# Fitting a minibinder to a Gordonia DUF4232 protein

A surface that mixes hydrophobic side chains with charges of both signs poses a chemical problem. Covering its nonpolar groups is favorable, but taking water away from its charged groups and backbone is costly unless the binder supplies new partners. The target here, a DUF4232 domain-containing protein from Gordonia, presents such a site.

Target sequence: MGRRLQAATVLLLAVGAGACSADDSPGAVTVELRSARDSYPAGTAPTLTLAVHNNSDAACAVPKHGIGSLRVVSVHRDGVDVPSTSRAILTIVPAVDAVRAALGDLAPEESQALDVEVGGGTGSPAAIRSHTVAASGGMTATIWPVTERGRYRVTAALEIPPRAARPDRAPLCAPADSASVEFTVE

The starting design is a minibinder of 68 residues: MRYLDIKIDDDSYTYEIDEDDNARLISYKVSDPNKPVINLPHDDETIFLIEKLAKYNGAKSLTITVRE

Folding the sequences together gives this model.
């Protein structure tokens, strides 16, 4: 009977207790890029969402929208880079302030959805847009047209500018690996 | 000479737009007097960004007018 009181049970409890003391911005968020549909008619902008999940046991701060923090890394069609255009947008206030204003605390095991900014509709071609904070203090807009038929692969990441951090909120969620999604335009 | 008028709730901005679509802020009235003053290019992407940020920030009204 006393043989079942061995140190192995105590070691499991000790390991569990030591592992649960993380309350900083751990690297334990994950992102998933989702497409609302597997395919879209030509001329229709895709509906893409980056879901951010807090896998840690402490809150971290994440924006409630992707402007300034959601970077589209690449867009491929049939395995080939889709050409993009980039341009500088100067803002009335520092662009990082838009990200800072959007921050909210993401509790353990909660998820936040960020829409990928897209265009298409009356008079506008379908396109994927990425607005990131530039070194100048404004925004860089990068635009990928998605008008050609084919199988698209989109890769996106959450990249919160470190200067967006607020001392009255949880630490920023740590960087996560990028995520990809595929869809077709028919 | 064209002008761009932007009103977001109680904040208003007027830009002068030149022939190359460059915007110069010529007047503004804002609730925070310490906001930096910058010139903006006048184009569809800038207007798109302004509209999106106004909505995300919970603006109750937004008016954008281009006048000659």
């Amino acid at each position: 009977m006393g043989r079942r009181l061995q140190a192995a049970t105590v070691l499991l409890l000790a390991v569990g207790a030591g592992a649960c003391s993380a309350d900083d911005s751990p690297g334990a968020v994950t992102v998933e890029l989702r497409s609302a549909r597997d395919s879209y008619p030509a001329g229709t902008a895709p509906t893409l969402t980056l879901a951010v999940h807090n896998n840690s046991d402490a809150a971290c701060a994440v924006p409630k929208h992707g402007i300034g923090s959601l970077r589209v890394v690449s867009v491929h069609r049939d395995g080939v880079d889709v050409p993009s255009t980039s341009r500088a947008i100067l803002t009335i206030v520092p662009a990082v302030d838009a990200v800072r204003a959007a921050l909210g605390d993401l509790a353990p095991e909660e998820s936040q959805a960020l829409d990928v900014e897209v265009g298409g509709g009356t008079g506008s071609p379908a396109a994927i847009r990425s607005h990131t904070v530039a070194a100048s203090g404004g925004m860089t807009a990068t635009i990928w047209p998605v008008t050609e038929r084919g199988r698209y692969r989109v890769t996106a990441a959450l990249e919160i500018p470190p200067r967006a951090a607020r001392p009255d909120r949880a630490p920023l969620c740590a960087p996560a690996d990028s995520a990809s999604v595929e869809f077709t335009v028919e | 000479m064209r002008y761009l008028d932007i009103k977001i709730d109680d904040d208003s901005y007027t830009y002068e737009i030149d022939e190359d679509d460059n915007a110069r802020l010529i007047s503004y009235k804002v609730s925070d007097p310490n906001k930096p003053v910058i010139n903006l290019p006048h184009d569809d992407e800038t207007i798109f960004l302004i509209e999106k940020l106004a909505k995300y920030n919970g603006a109750k009204s937004l008016t954008i007018t281009v006048r000659e």

All structures and changes in binding described here come from a computer model, and none has been measured. Each variant is made from the running best and compared with it, and substitutions always belong to the binder.

## The binder's helix and loop

The first variant, E45D, shortens an acidic side chain in the binder's helix. The starting design has no reliable placement on the target, so the partners of E45 are unknown. Predicted binding is weaker. The variant's placement is uncertain too, leaving no contacts to explain the loss.

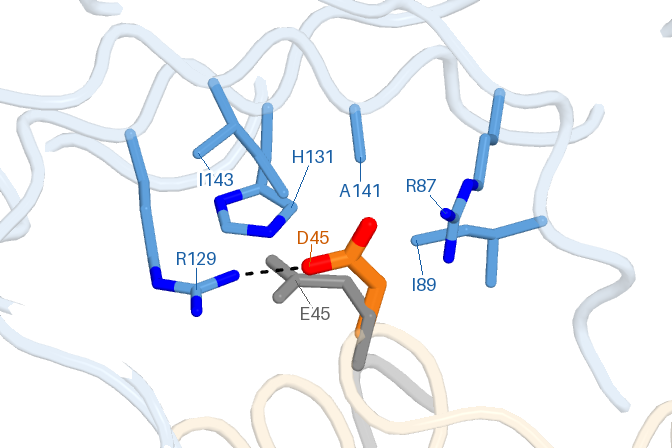
E45D, with the old side chain in gray, the new one in orange, and target residues including R87, R129 and H131 in blue. Each close-up shows one of several predicted models, with close polar atoms joined by dashes; the text goes by what most predictions agree on, which may be fewer bonds.

E45H exchanges the same glutamate for histidine, whose ring is usually neutral. This also weakens predicted binding, and again the model gives no dependable picture of the complex.

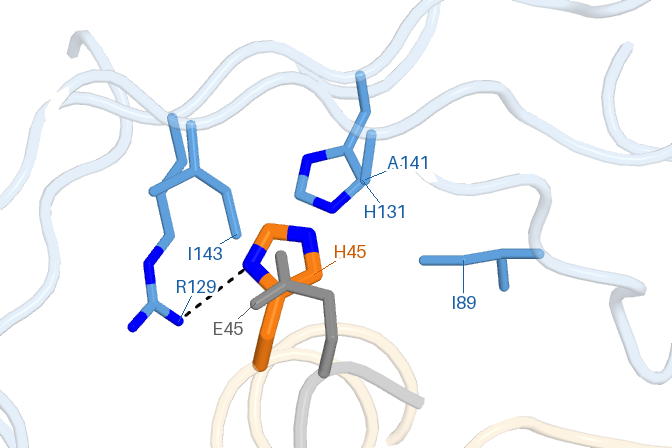
E45H is shown with target residues I89, R129, H131, A141 and I143.

E45W puts a large aromatic group in the glutamate's place. Binding is predicted to be weaker, with the pose still unresolved. Since a shorter acid and two different rings all fall behind, glutamate's combination of reach and charge may matter here.

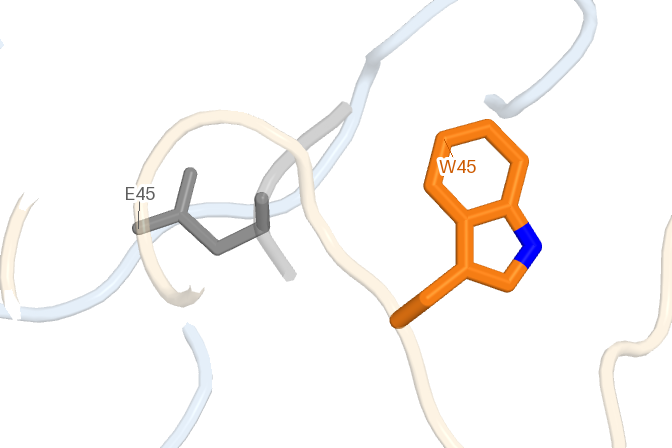
E45W, with the old binder laid onto the new pose and no target residue near enough to draw.

Nearby in the helix, D43L replaces an aspartate of unknown contacts with a nonpolar leucine. Predicted binding is about the same. Neither design docks convincingly, and the starting design remains the running best.

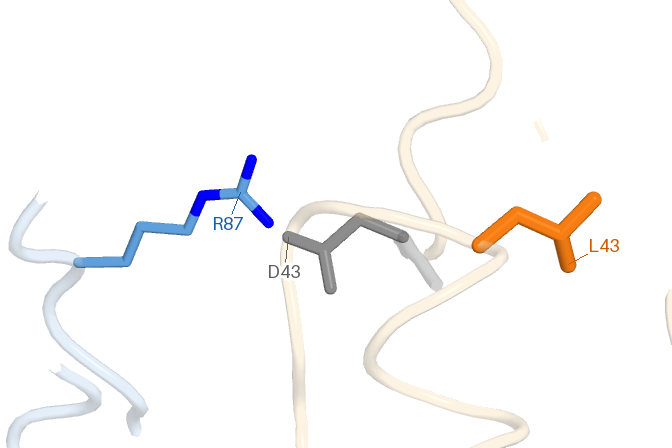
D43L is shown with target R87.

The next variant pairs K35R in a binder loop with Y56F in the helix, where neither original residue can be assigned a partner. The prediction hardly moves. Both substitutions are conservative, one keeping a positive charge and the other an aromatic ring, and the placement stays uncertain. Neither is kept.

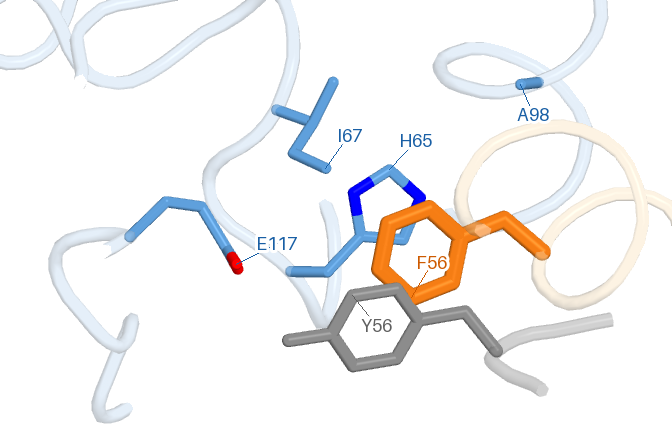
Y56F is shown with target residues H65, I67, A98 and E117.

## Around the binder's fourth strand

P36L changes a loop proline, while L40D in the same variant puts an acid into the fourth strand. Neither old residue has contacts that can be trusted. Predicted binding is stronger, and this variant becomes the running best.

There is now a credible pose, in which binder L36 rests against target T91, A95 and A98, while binder D40 only grazes target L90. The leucine's nonpolar packing is a plausible source of the gain, but the substitutions arrive together and neither can take the credit alone.

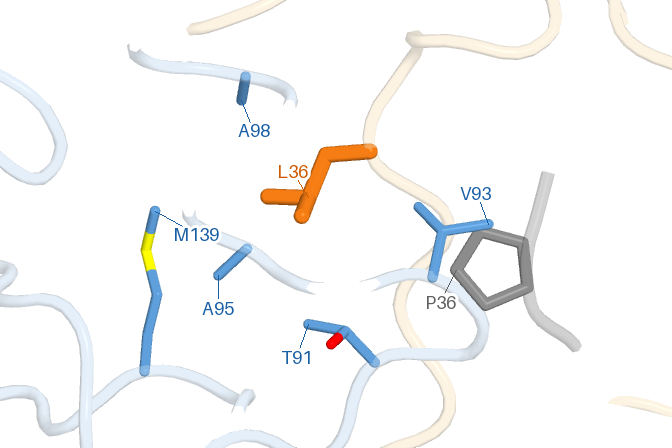
P36L, with the old binder superimposed on the new pose, beside target T91, V93, A95, A98 and M139.

D43L is now tried on this new background, where binder D43 forms a salt bridge with target R87. The model predicts stronger binding, and the substitution is carried forward.

L43 itself makes no lasting contact with the target. Elsewhere, binder D40 gains a hydrogen bond to the backbone of target L90, binder H42 meets target R87, and binder E45 shifts from target A141 to I89. Binder N39 and L49 lose contact with target L90 and I89, respectively. The benefit may come from this rearrangement. A substitution that makes no difference in one background can thus help in another, even at the cost of a salt bridge.

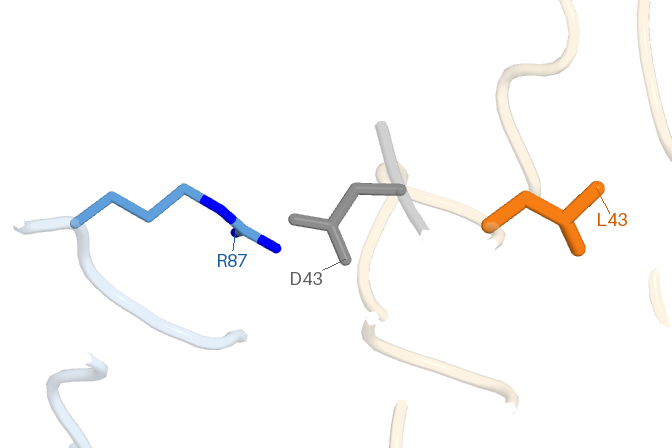
D43L in the design carrying P36L and L40D, shown with target R87.

P41A replaces a proline in the fourth strand that only brushes target L90. Predicted binding becomes far stronger, and the substitution joins the running best.

Binder A41 and I38 now lie against target I89, and binder N39 against target L90 and T91. Binder D40 gives up its salt bridge with target R87, its packing on I89 and its side-chain hydrogen bond to the L90 backbone. Proline restricts backbone shape and has a bulky ring, so the small alanine probably lets the two proteins' strands settle together more closely.

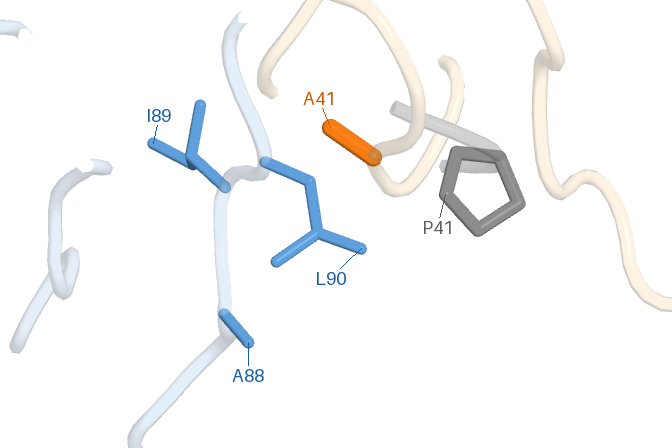
P41A is shown with target residues A88, I89 and L90.

## Facing the target's I89 to I92 segment

Y28F and N39S come together. Binder Y28, in the third strand, makes only glancing contact with target I92. Binder N39 shares a backbone hydrogen bond with target L90 and touches L90, T91 and I92. Predicted binding is essentially unchanged, so the running best stands.

F28 has no persistent partner. S39 keeps the backbone bond and the I92 contact, trading its other packing for a further hydrogen bond to the L90 backbone. These changes may offset one another.

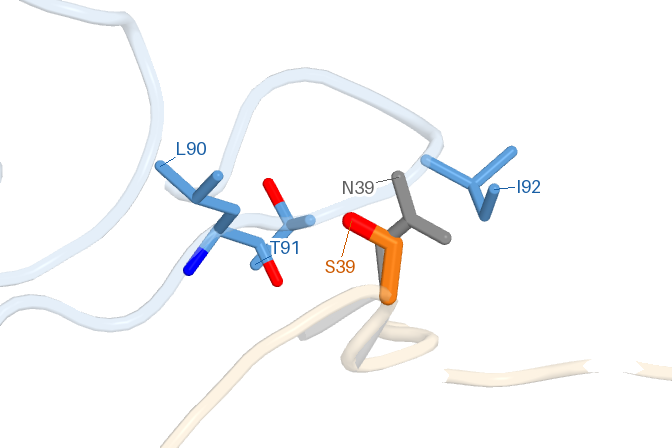
N39S is shown with target residues L90, T91 and I92.

V37T introduces a hydroxyl at a loop position where valine leans on target I92 and bonds to it backbone to backbone. There is no appreciable change in predicted binding, and valine stays. Threonine preserves both interactions, probably because it has nearly the same shape and the hydrogen bond involves no side-chain atoms.

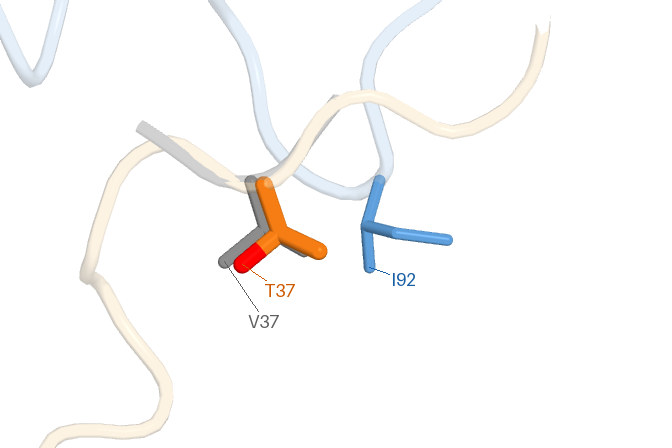
V37T is shown with target I92.

L36K places a charge where binder L36 nestles among target T91, A95, A98 and M139. Binding is predicted to be far weaker, and the variant is dropped.

The lysine leaves that patch and touches target I92 instead, while binder L25 loses target I92 and binder N39 stops packing against target L90. A largely nonpolar patch probably cannot compensate a charged amine for the water it would lose. This single substitution supports an important role for the leucine.

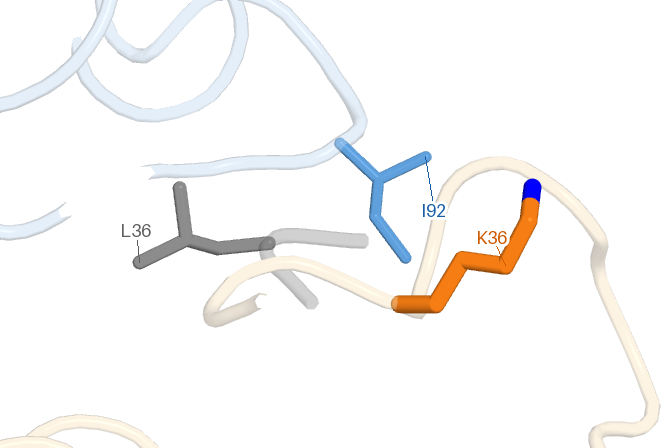
L36K, with the old binder overlaid on the new pose, beside target I92.

Another variant combines D40E with L53W. Binder D40 contacts target L90 through both packing and a backbone hydrogen bond, and binder L53, in the helix, touches target I67. Predicted binding stays about level, and neither substitution is adopted.

E40 keeps the aspartate's interactions, while W53 reaches target H65 and A98 as well as I67. Touching more of the target does not necessarily improve the prediction.

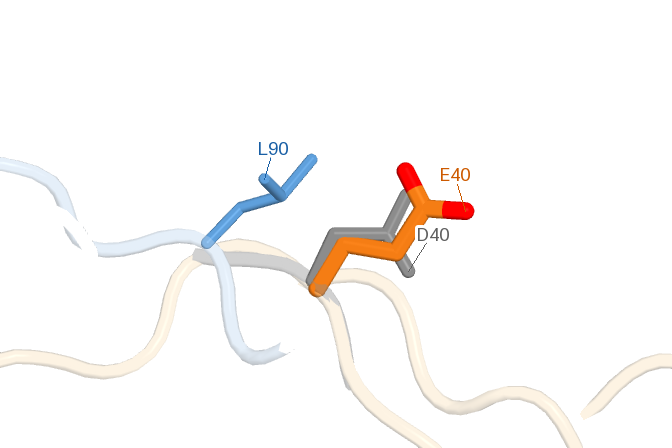
D40E is shown with target L90.

In the third strand, L25E swaps a leucine that rests on target I92 for an acid. The result is weaker predicted binding. E25 scarcely reaches I92, and binder E45 no longer packs against target R129. The isoleucine offers nothing to pair with a carboxylate, so a hydrophobic neighbor likely suits it better.

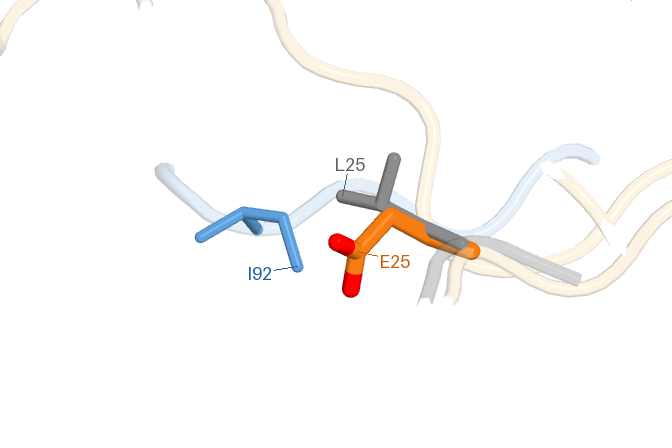
L25E is shown with target I92.

A41V enlarges the binder alanine that sits against target I89. Predicted binding is much weaker. Valine still touches I89, but binder E45 loses its salt bridge with target R87 and its packing on R87 and R129, gaining contact with H131. The branched side chain may wedge the surfaces apart enough to disturb the helix. With proline and valine both well behind alanine, this position appears to have little spare room.

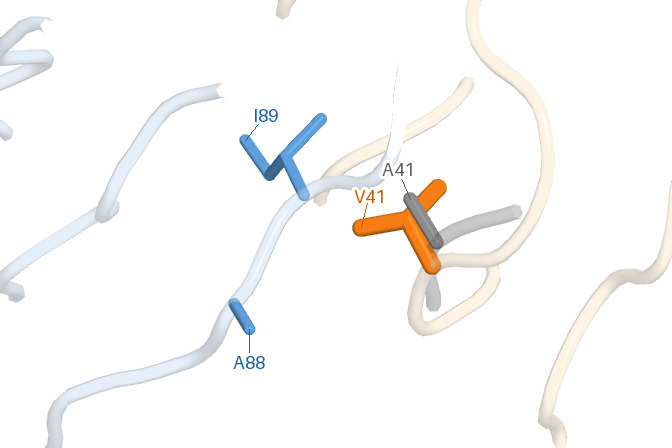
A41V is shown with target residues A88 and I89.

## The helix face and its flanks

S61T adds a methyl group to a loop serine beyond the helix that has no regular contact with the target. Predicted binding is much as before, and serine is retained. Threonine finds no partner either, as expected of a position outside the interface.

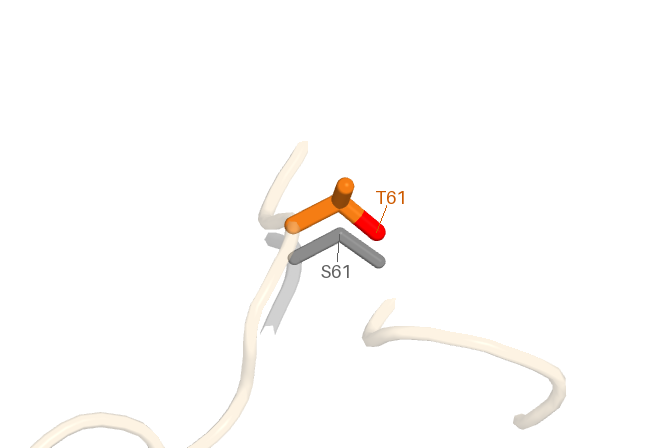
S61T, with no target residue close enough to be drawn.

H42W and F48W enlarge two rings at once. Binder H42, in the fourth strand, lies against target R87, and binder F48, in the helix, covers target E117, G119, R129 and H131. Together they weaken predicted binding and are set aside.

W42 keeps R87 and adds target I143. W48 keeps E117 and R129 but exchanges G119 and H131 for target V118. Meanwhile, binder E45 loses its packing on target R87 and I89, along with its salt bridge to R87. The added bulk may displace the glutamate, though the effect cannot be assigned to either tryptophan.

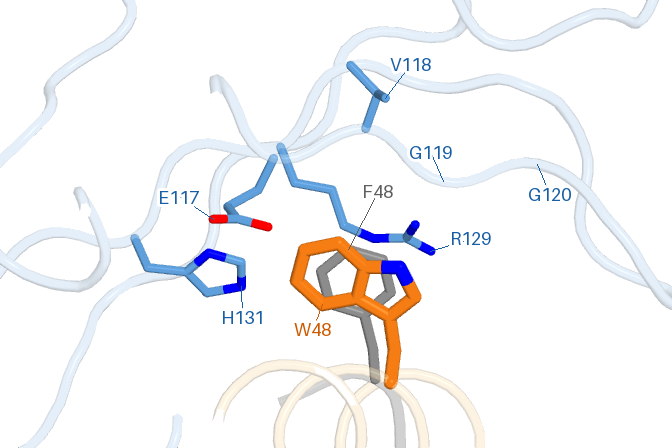
F48W is shown with target residues including E117, V118, G119, R129 and H131.

N39D puts a negative charge on the binder residue that pairs with the backbone of target L90 and touches L90, T91 and I92. The model predicts about equal binding, so asparagine stays. Aspartate retains all these contacts. Together with the serine variant, this suggests that the backbone matters more here than the choice among small polar side chains.

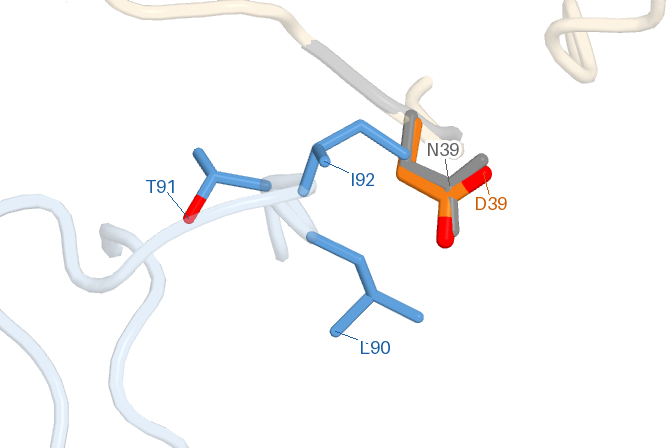
N39D is shown with target residues L90, T91 and I92.

## The interface as a whole

The overall best design carries P36L, L40D, P41A and D43L. Its predicted binding is far stronger than that of the starting design, and its interface is modelled with confidence.

Its sequence is: MRYLDIKIDDDSYTYEIDEDDNARLISYKVSDPNKLVINDAHLDETIFLIEKLAKYNGAKSLTITVRE

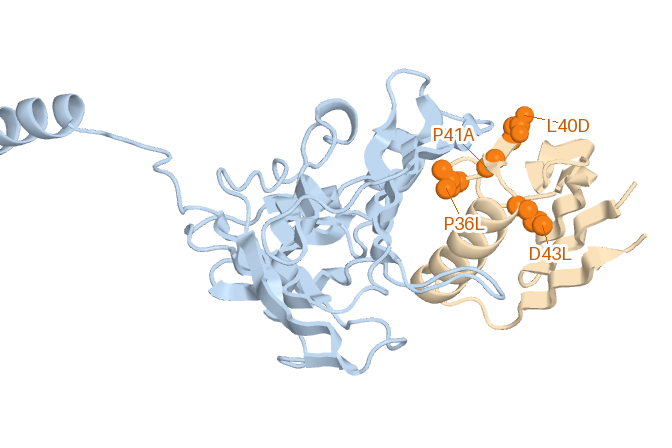
The whole final complex, with the target in pale blue, the binder in pale orange, and side chains that differ from the start as orange spheres.

The predictions favor a binder that runs along the target's I89 to I92 segment, with backbone hydrogen bonds from binder position 37 to target I92 and from positions 39 and 40 to target L90. These positions tolerate the conservative substitutions tried. Their neighbors are more selective: the binder does best with leucine at 36 against target T91, A95, A98 and M139, leucine at 25 against target I92, and a small alanine at 41 against target I89.

On the helix, the favored design answers target R87 and R129 with the acid of E45, and target E117 with the charge of K52 and a hydrogen bond from Y56. Binder F48, L49 and L53 supply nonpolar packing around target H131, I89 and I67, though their individual contributions are untested. At binder position 43, leucine is preferred to aspartate once a pose is established.

The predictions argue against charges at binder positions 25 and 36, proline or valine at 41, and paired tryptophans at 42 and 48. They favor keeping glutamate at 45 and avoiding nearby bulk that draws it away from the target's arginines.